Student: The target is the STAS/SEC14 domain-containing protein from bacterium 336/3.

Target sequence: MNSENLYSNNSANISYLPEISTIYLEFIGKIENDDYKASYNKLLEFILAKDASAIITDQTKSKGGSMEARAWLVVNWLPEVKKELGDKKILVAGISEAKFGFKKFISQYIEQTVKKMTPFPIEVFENLQDAINWIQKNS

Starting minibinder: MIDAAFAIFLIDLLVGVLKSEPKSKEEIIEQLEKLADYLEEAAKNNNDSSLEKAVFLAKKMAEIIKEQ

Backbone model:
Amino acid sequence: MNSENLYSNNSANISYLPEISTIYLEFIGKIENDDYKASYNKLLEFILAKDASAIITDQTKSKGGSMEARAWLVVNWLPEVKKELGDKKILVAGISEAKFGFKKFISQYIEQTVKKMTPFPIEVFENLQDAINWIQKNS
Amino acid sequence: MIDAAFAIFLIDLLVGVLKSEPKSKEEIIEQLEKLADYLEEAAKNNNDSSLEKAVFLAKKMAEIIKEQ
Repeated sequence: MNSENLYSNNSANISYLPEISTIYLEFIGKIENDDYKASYNKLLEFILAKDASAIITDQTKSKGGSMEARAWLVVNWLPEVKKELGDKKILVAGISEAKFGFKKFISQYIEQTVKKMTPFPIEVFENLQDAINWIQKNS
Repeated sequence: MIDAAFAIFLIDLLVGVLKSEPKSKEEIIEQLEKLADYLEEAAKNNNDSSLEKAVFLAKKMAEIIKEQ
């Protein structure tokens, strides 16, 4: 599958997968707060520039980020995304390796929260190919 | 209705908890509750339903982890 590199910093790479109109965000190592913020600001820029229909976030090589950065995402980034994207329907897939009963935890969380709040399909996969296959099936 | 922005946050939170360094269950719960408290205070100032949904998501994740 073809990919186009769009952006990199010390904690993240962003690529475009034109065959499935998808932005691929990969976090690597410990995610520094400034890198996290820059990556999500770039993600929004590229969703708009490419008119993307799907997003994959890959944290398999990540060692984690901070809850402070996540608070920034909600307080500062989400309002901008809502303003720019409105009601645009975008498929969102996460990639993370299983640990400590990962599948059961994910299923329970999705059942108790996501189904009550959104009809949009959201899925988490153990590898990139499964995420790509899911996007192709649901496009 | 959850929009694309919220789906992105939801996946980031969910996967981020699972990528944490070996931390105790109690430490993860504490961090989630602190996040929820911060967002709840921000929601009072903004009257934004997106912040209220984020508070719910963080609190629910902490609840599910407690039940594990």

Tutor: All structures and binding changes here are computed predictions, not laboratory measurements.

Student: The first round makes I11L and G16A in the binder. What happens?

Tutor: Predicted binding is reduced, so the starting design remains the parent. Both sites are in helix 1. Leucine 11 keeps isoleucine's contacts with target V92 and I122 and adds A93 and G94, while position 16 stays at the margin. However, binder V15 loses target V124, and binder L18 loses target F105, so the pair may disturb how the helix sits.

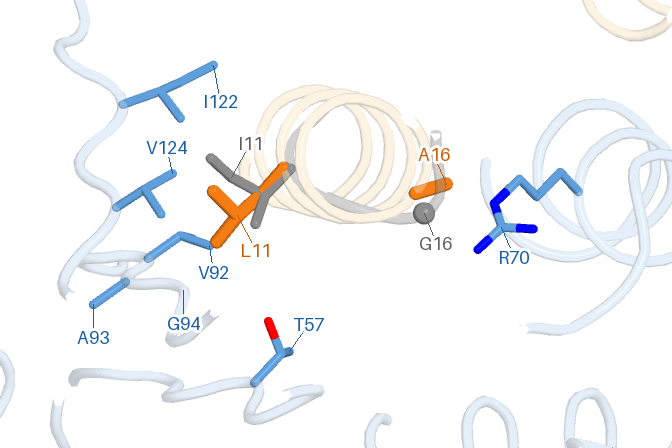
I11L and G16A, with old side chains in gray, new ones in orange, and target residues including R70, V92 and I122 in blue. Each close-up shows one of several predicted models, with close polar atoms joined by dashes; the description keeps to bonds found in a majority of the models.

Student: What about A5Y with A54G?

Tutor: Predicted binding is essentially unchanged, and neither is kept. In helix 1, A5 rests against target L78 and V81. Tyrosine reaches further, touching V81, K82, L85 and I90 and hydrogen bonding to the target backbone. In helix 3, glycine 54 gives up target V74. Gain and loss may cancel, or both may matter little.

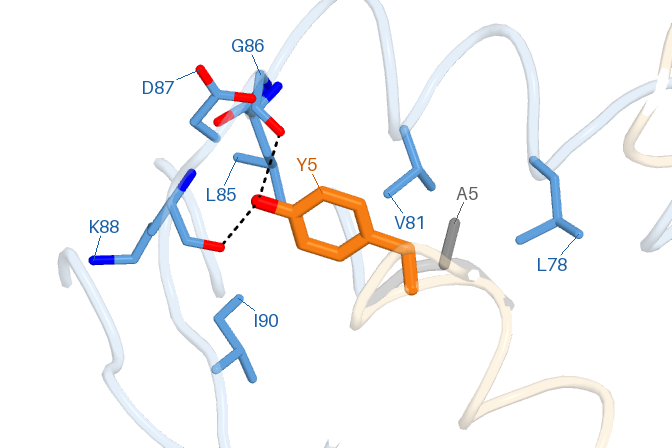
A5Y with target L78, V81, L85 and I90.

Student: How do L10I and K19N fare?

Tutor: They improve predicted binding, giving a new parent. At the end of helix 1, K19 hydrogen bonds to the backbone of target Q59, T60 and S62. The shorter asparagine keeps the Q59 bond and adds one to S96, so a compact amide may suit this polar spot. Isoleucine 10 retains target V114 and I122 but leaves Y109. Either mutation could be responsible.

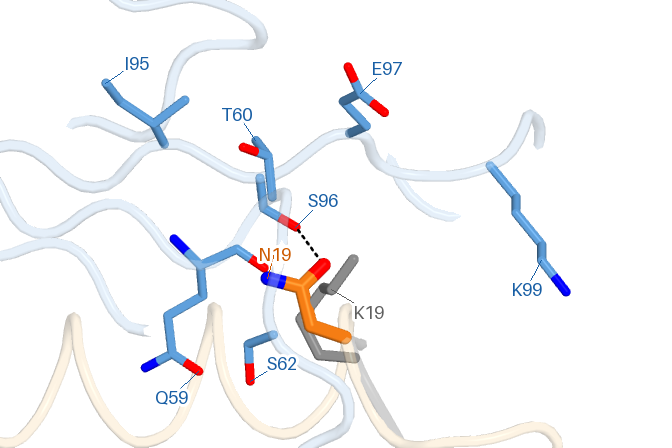
K19N with target Q59, T60, S62 and S96.

Student: Next come F6L, I8V, V15L and E21P together.

Tutor: Predicted binding is improved, and all four carry forward. Leucine 15 keeps target Q59, G94 and S96 and trades V124 for T57. Valine 8 stays against target W77 and V92, exchanging I55 for Y40. Position 6 only grazes target L78 either way, and proline 21, a loop residue with no amide hydrogen, loses a backbone hydrogen bond with target K63. A better hydrophobic fit along helix 1 plausibly outweighs that loss.

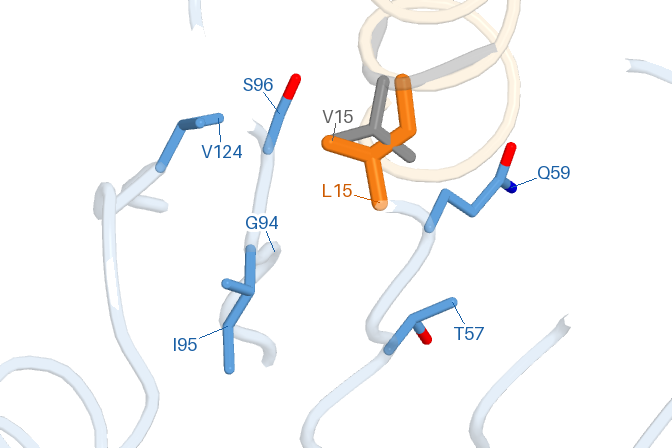
V15L with target T57, Q59, G94 and S96.

Student: And I11L, this time with D48L?

Tutor: That pair reduces predicted binding and is dropped. Leucine 11 again adds target A93, while leucine in loop position 48 replaces a salt bridge to target K82 with a contact to P79. Losing the charge pair may hurt. Both rounds with I11L also fall behind, hinting that isoleucine's shape fits better, though neither isolates it.

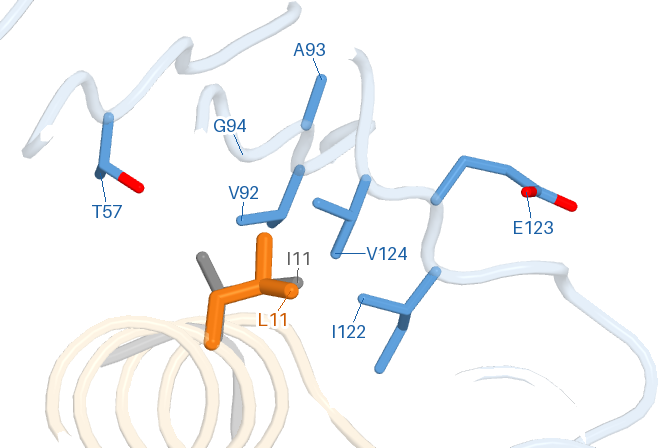
I11L with target V92, A93 and I122.

Student: What do L6S and L15M do?

Tutor: Predicted binding is greatly reduced, so the parent stays. Methionine 15 loses target T57 and reaches I95 and V124, while serine 6, like leucine, only brushes target L78. The contacts don't explain so large a drop. Serine may weaken the helix, or flexible methionine may sit less snugly.

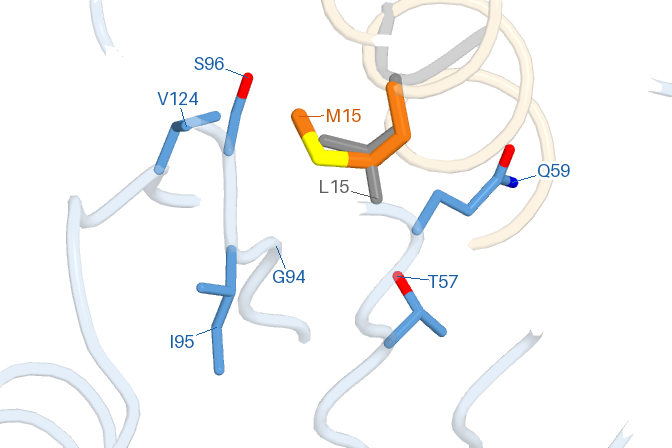
L15M with target T57, Q59, I95 and V124.

Student: How about two tyrosines, D48Y and K53Y?

Tutor: They leave predicted binding about the same and aren't adopted. Tyrosine 48 gives up the salt bridge to target K82, but lies against L78 and P79 and hydrogen bonds to the L78 backbone, perhaps compensating. In helix 3, position 53 touches target M117 as either lysine or tyrosine.

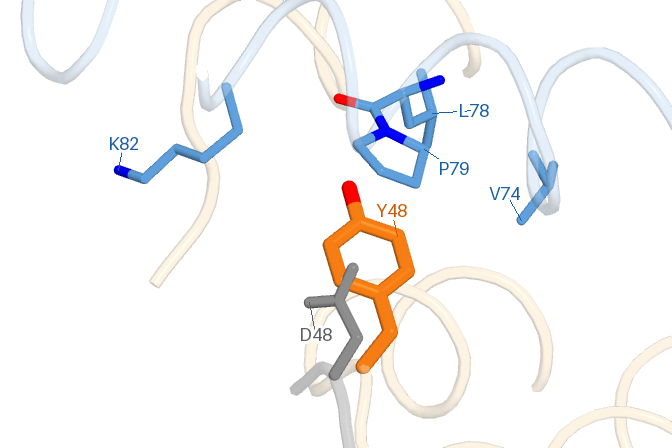
D48Y with target L78, P79 and K82.

Student: The next round combines F9L, D12E, L39M and F56E.

Tutor: Predicted binding is sharply reduced, and the set is discarded. The variant has no reliable modelled placement, so only the parent's contacts can guide us. There, binder D12 hydrogen bonds to target Y36 and Y40 and forms a salt bridge with R70. Glutamate keeps the charge but may be too long for that arrangement. The other mutations alter packing: F9 meets target R70, V74 and L78, L39 meets V74, and F56 meets T113 and M117. Any of them could contribute.

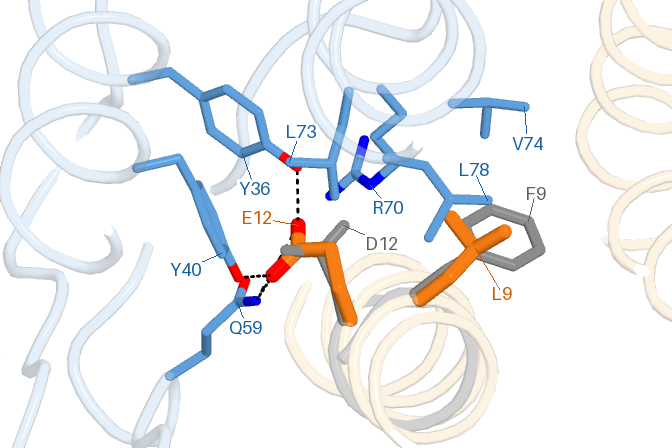
D12E and F9L with target Y36, Y40, R70 and V74.

Student: What follows from K34S and S50D?

Tutor: There is no real change in predicted binding, and the parent stands. Position 34, in helix 2, has no lasting target contact in either form. In helix 3, aspartate 50 turns serine's hydrogen bond with target K82 into a salt bridge, with no evident benefit.

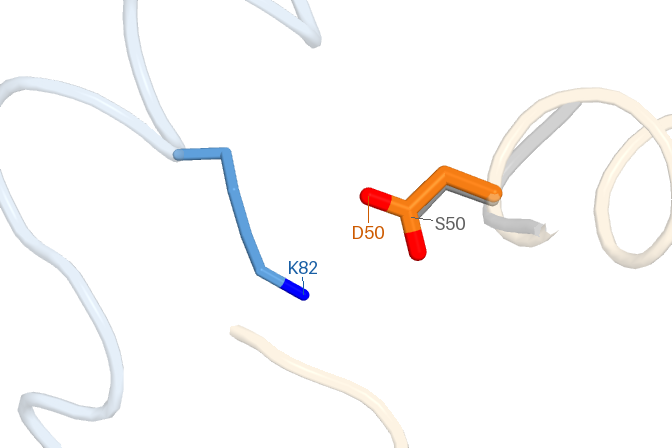
S50D with target K82.

Student: And D12W with I65M?

Tutor: Predicted binding is heavily reduced, so neither is kept, and the binder's placement becomes uncertain. Tryptophan is bulky and uncharged, and cannot reproduce aspartate's network with target Y36, Y40 and R70. That seems the likelier cause, although replacing I65, which touches target F105 from helix 3, could also matter.

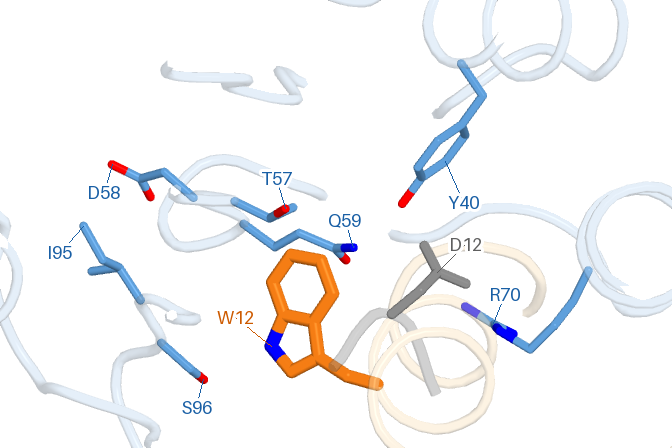
D12W, laid onto the parent's pose, with target Y40, Q59 and R70.

Student: What happens with I2S, V8Y, G16H and N19L?

Tutor: Together they greatly reduce predicted binding and are dropped. The binder shifts on the target. Tyrosine 8 keeps target W77 and V92 but trades Y40 for I55, and histidine 16 engages target M67 and R70 where glycine makes little contact. That extra bulk may displace helix 1. Meanwhile, leucine 19 cannot make asparagine's hydrogen bond to target S96, and serine 2 loses target T118.

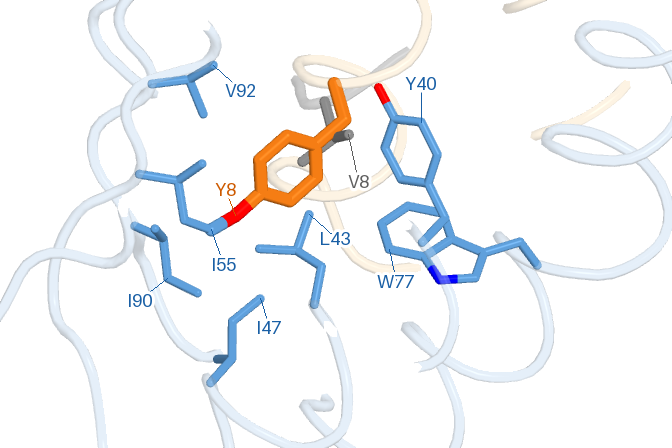
V8Y with target Y40, I55, W77 and V92.

Student: How do the neighbouring mutations L14K and L15D turn out?

Tutor: Predicted binding is much reduced, leaving the parent in place. Originally, L14 touches target F105 and V124, and L15 lies against T57, Q59, G94 and S96. The mutated binder moves, with lysine 14 pairing with target E111 and aspartate 15 with target K99. The new lysine also sits near K99's like charge. These salt bridges apparently cannot replace the leucines' packing.

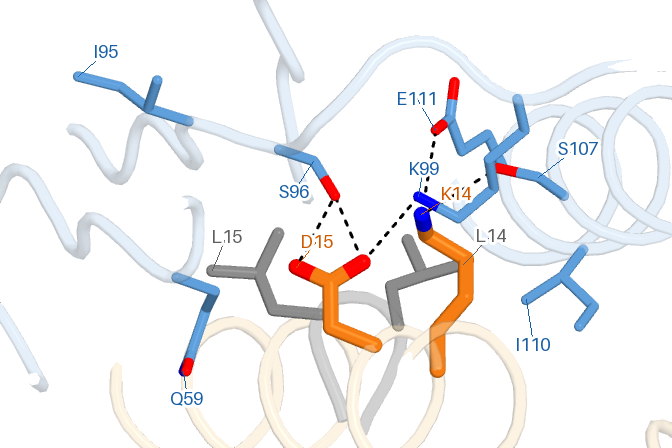
L14K and L15D with target Q59, K99, S107 and E111.

Student: What about M1L alongside S50D?

Tutor: Predicted binding is effectively unchanged, so the parent is retained. The binder's first residue moves from skimming target T118 and F120 to skimming P119. Aspartate 50 again pairs with target K82, and again the design gains nothing clear, possibly because water competes for these charges.

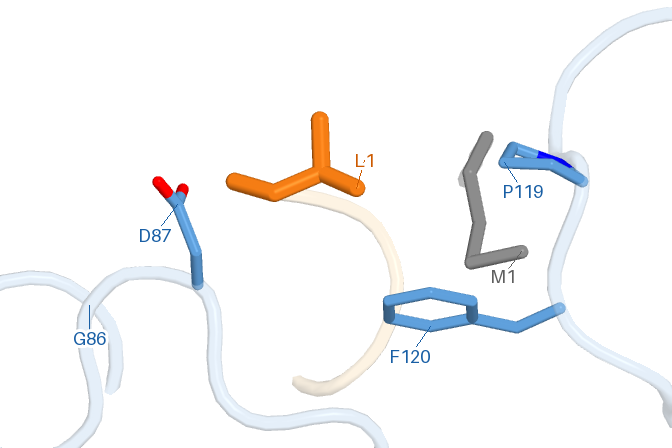
M1L, with the parent laid onto the new pose, near target P119 and F120.

Student: Next are M1F, A7H, D12M and I64L.

Tutor: The result is a large reduction in predicted binding, with no trustworthy pose, and none is kept. Methionine 12 removes the carboxylate that bonds to target Y36, Y40 and R70. Histidine may also crowd the spot where little A7 meets target V92 and I122. The peripheral M1F and the conservative I64L, beside target F105, Q108 and Y109, look milder, but their effects can't be separated.

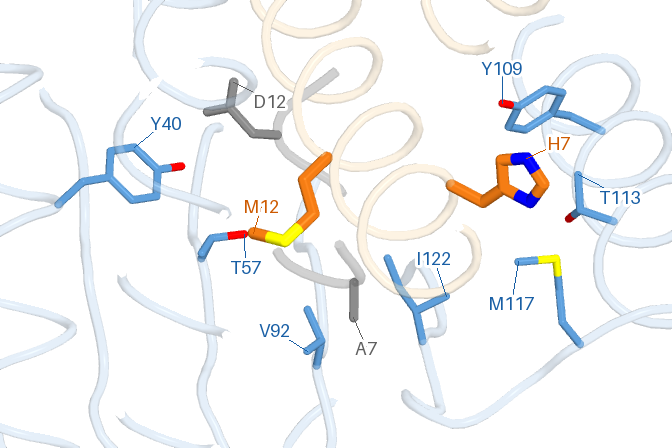
D12M and A7H with target Y40, V92 and I122.

Student: Do D3A and I65V make a difference?

Tutor: Predicted binding stays roughly level, and the parent stays too. In the opening loop, D3 hardly reaches target K82 and G86, whereas alanine touches F120. Valine 65 keeps isoleucine's contact with target F105. Other contacts come and go with no clear net effect.

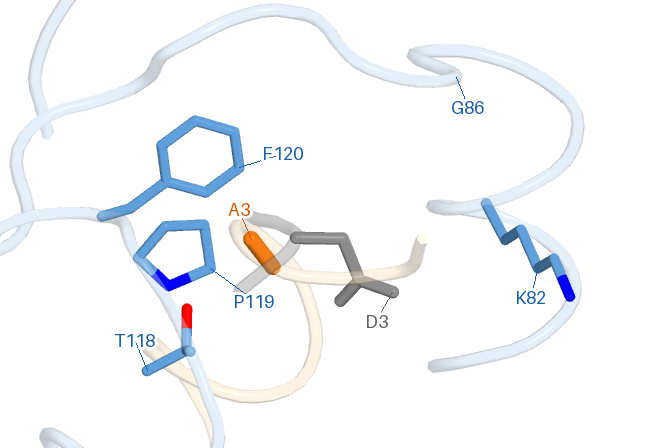
D3A with target K82, G86 and F120.

Student: And A5G with Q31D?

Tutor: Predicted binding is improved, and this becomes the parent. Glycine 5 loosens alanine's contacts with target L78 and V81, while aspartate 31, in helix 2, rests against target M67, which glutamine only grazes. Elsewhere, binder M1 gains a backbone hydrogen bond with target M117, and binder F9 trades target L78 for L73. The binder may settle a little differently, but the contacts don't reveal which mutation helps.

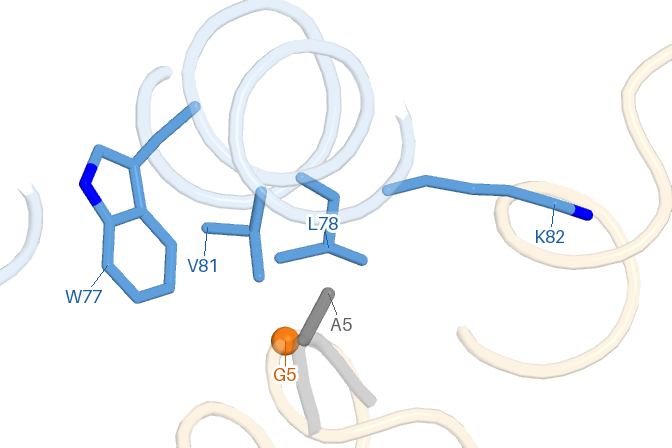
A5G with target W77, L78 and V81.

Student: What do M1F, I10R, L18K and L35E give?

Tutor: Strongly reduced predicted binding, so they are discarded. The variant cannot be placed with confidence. In the parent, I10 touches target I122, L18 touches S96, F102 and I106, and L35 touches M67, R70 and A71. Burying charges at these largely nonpolar sites is probably costly. What becomes of binder M1's backbone bond to target M117 is unclear.

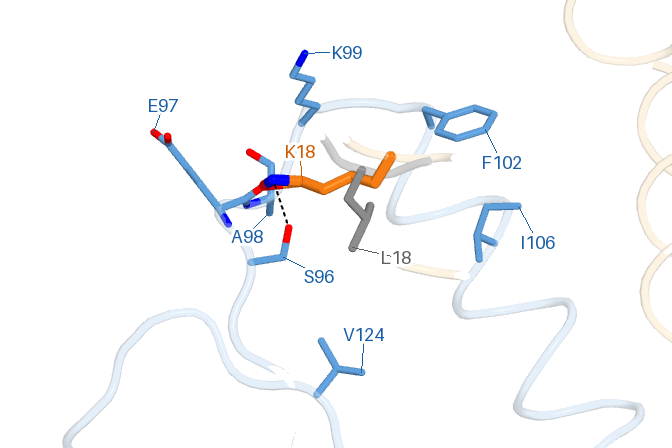
L18K with target S96, F102 and I106.

Student: How does L35A with L57M compare?

Tutor: Predicted binding is reduced, and the parent is kept. In helix 2, alanine 35 holds on to target M67 but loses R70 and A71, and binder D31 also leaves M67. In helix 3, methionine 57 adds packing against target Y109 and V114 to leucine's T113 and M117. The losses along helix 2 may outweigh those additions.

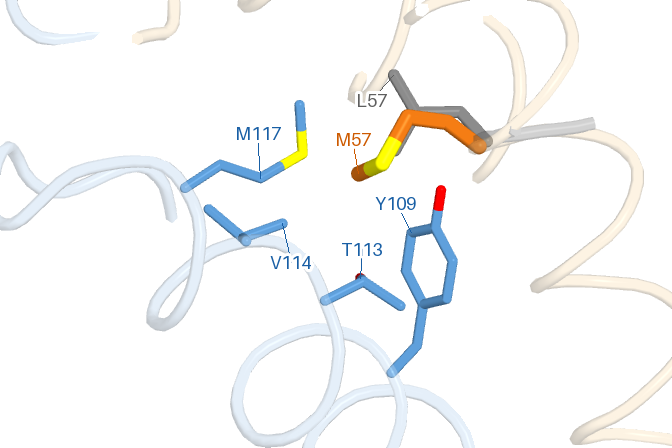
L57M with target Y109, T113, V114 and M117.

Student: Which design is best overall?

Tutor: The one carrying A5G, F6L, I8V, L10I, V15L, K19N, E21P and Q31D. Its predicted binding is greatly improved over the start, and its interface is modelled with confidence.

Final sequence: MIDAGLAVFIIDLLLGVLNSPPKSKEEIIEDLEKLADYLEEAAKNNNDSSLEKAVFLAKKMAEIIKEQ

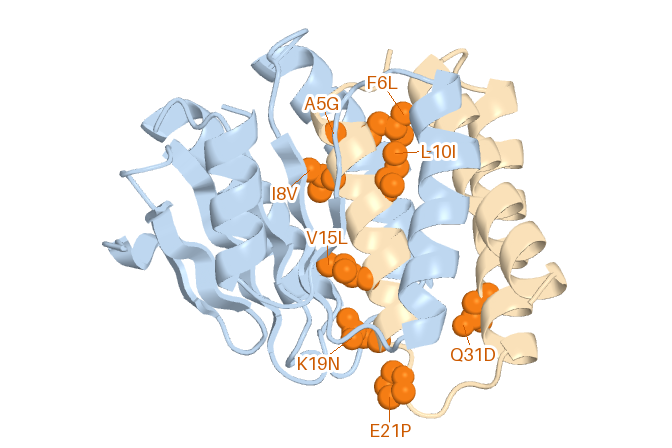
The whole final complex, with the target in pale blue, the binder in pale orange, and side chains that differ from the start as orange spheres.

Student: So what does this target want from a binder?

Tutor: The predictions favor a closely fitting, mostly hydrophobic helix 1 with well-placed polar groups, though grouped mutations make each preference an inference. Aspartate suits binder position 12, facing target Y36, Y40 and R70, and asparagine suits 19, facing target Q59 and S96. Around them, the favored binder residues are aliphatic V8, I10, I11, L14, L15 and L18, with small ones at 7 and 16. Binder L35 supports the interface at target M67 and A71, while helix 3 lays hydrophobic side chains along target F105, Y109 and M117.

The predictions disfavor designs that replace D12, put charges at the hydrophobic positions, add bulk at 7, 8 or 16, or shorten L35. Extra contacts at the rim, around target K82, bring no clear predicted gain.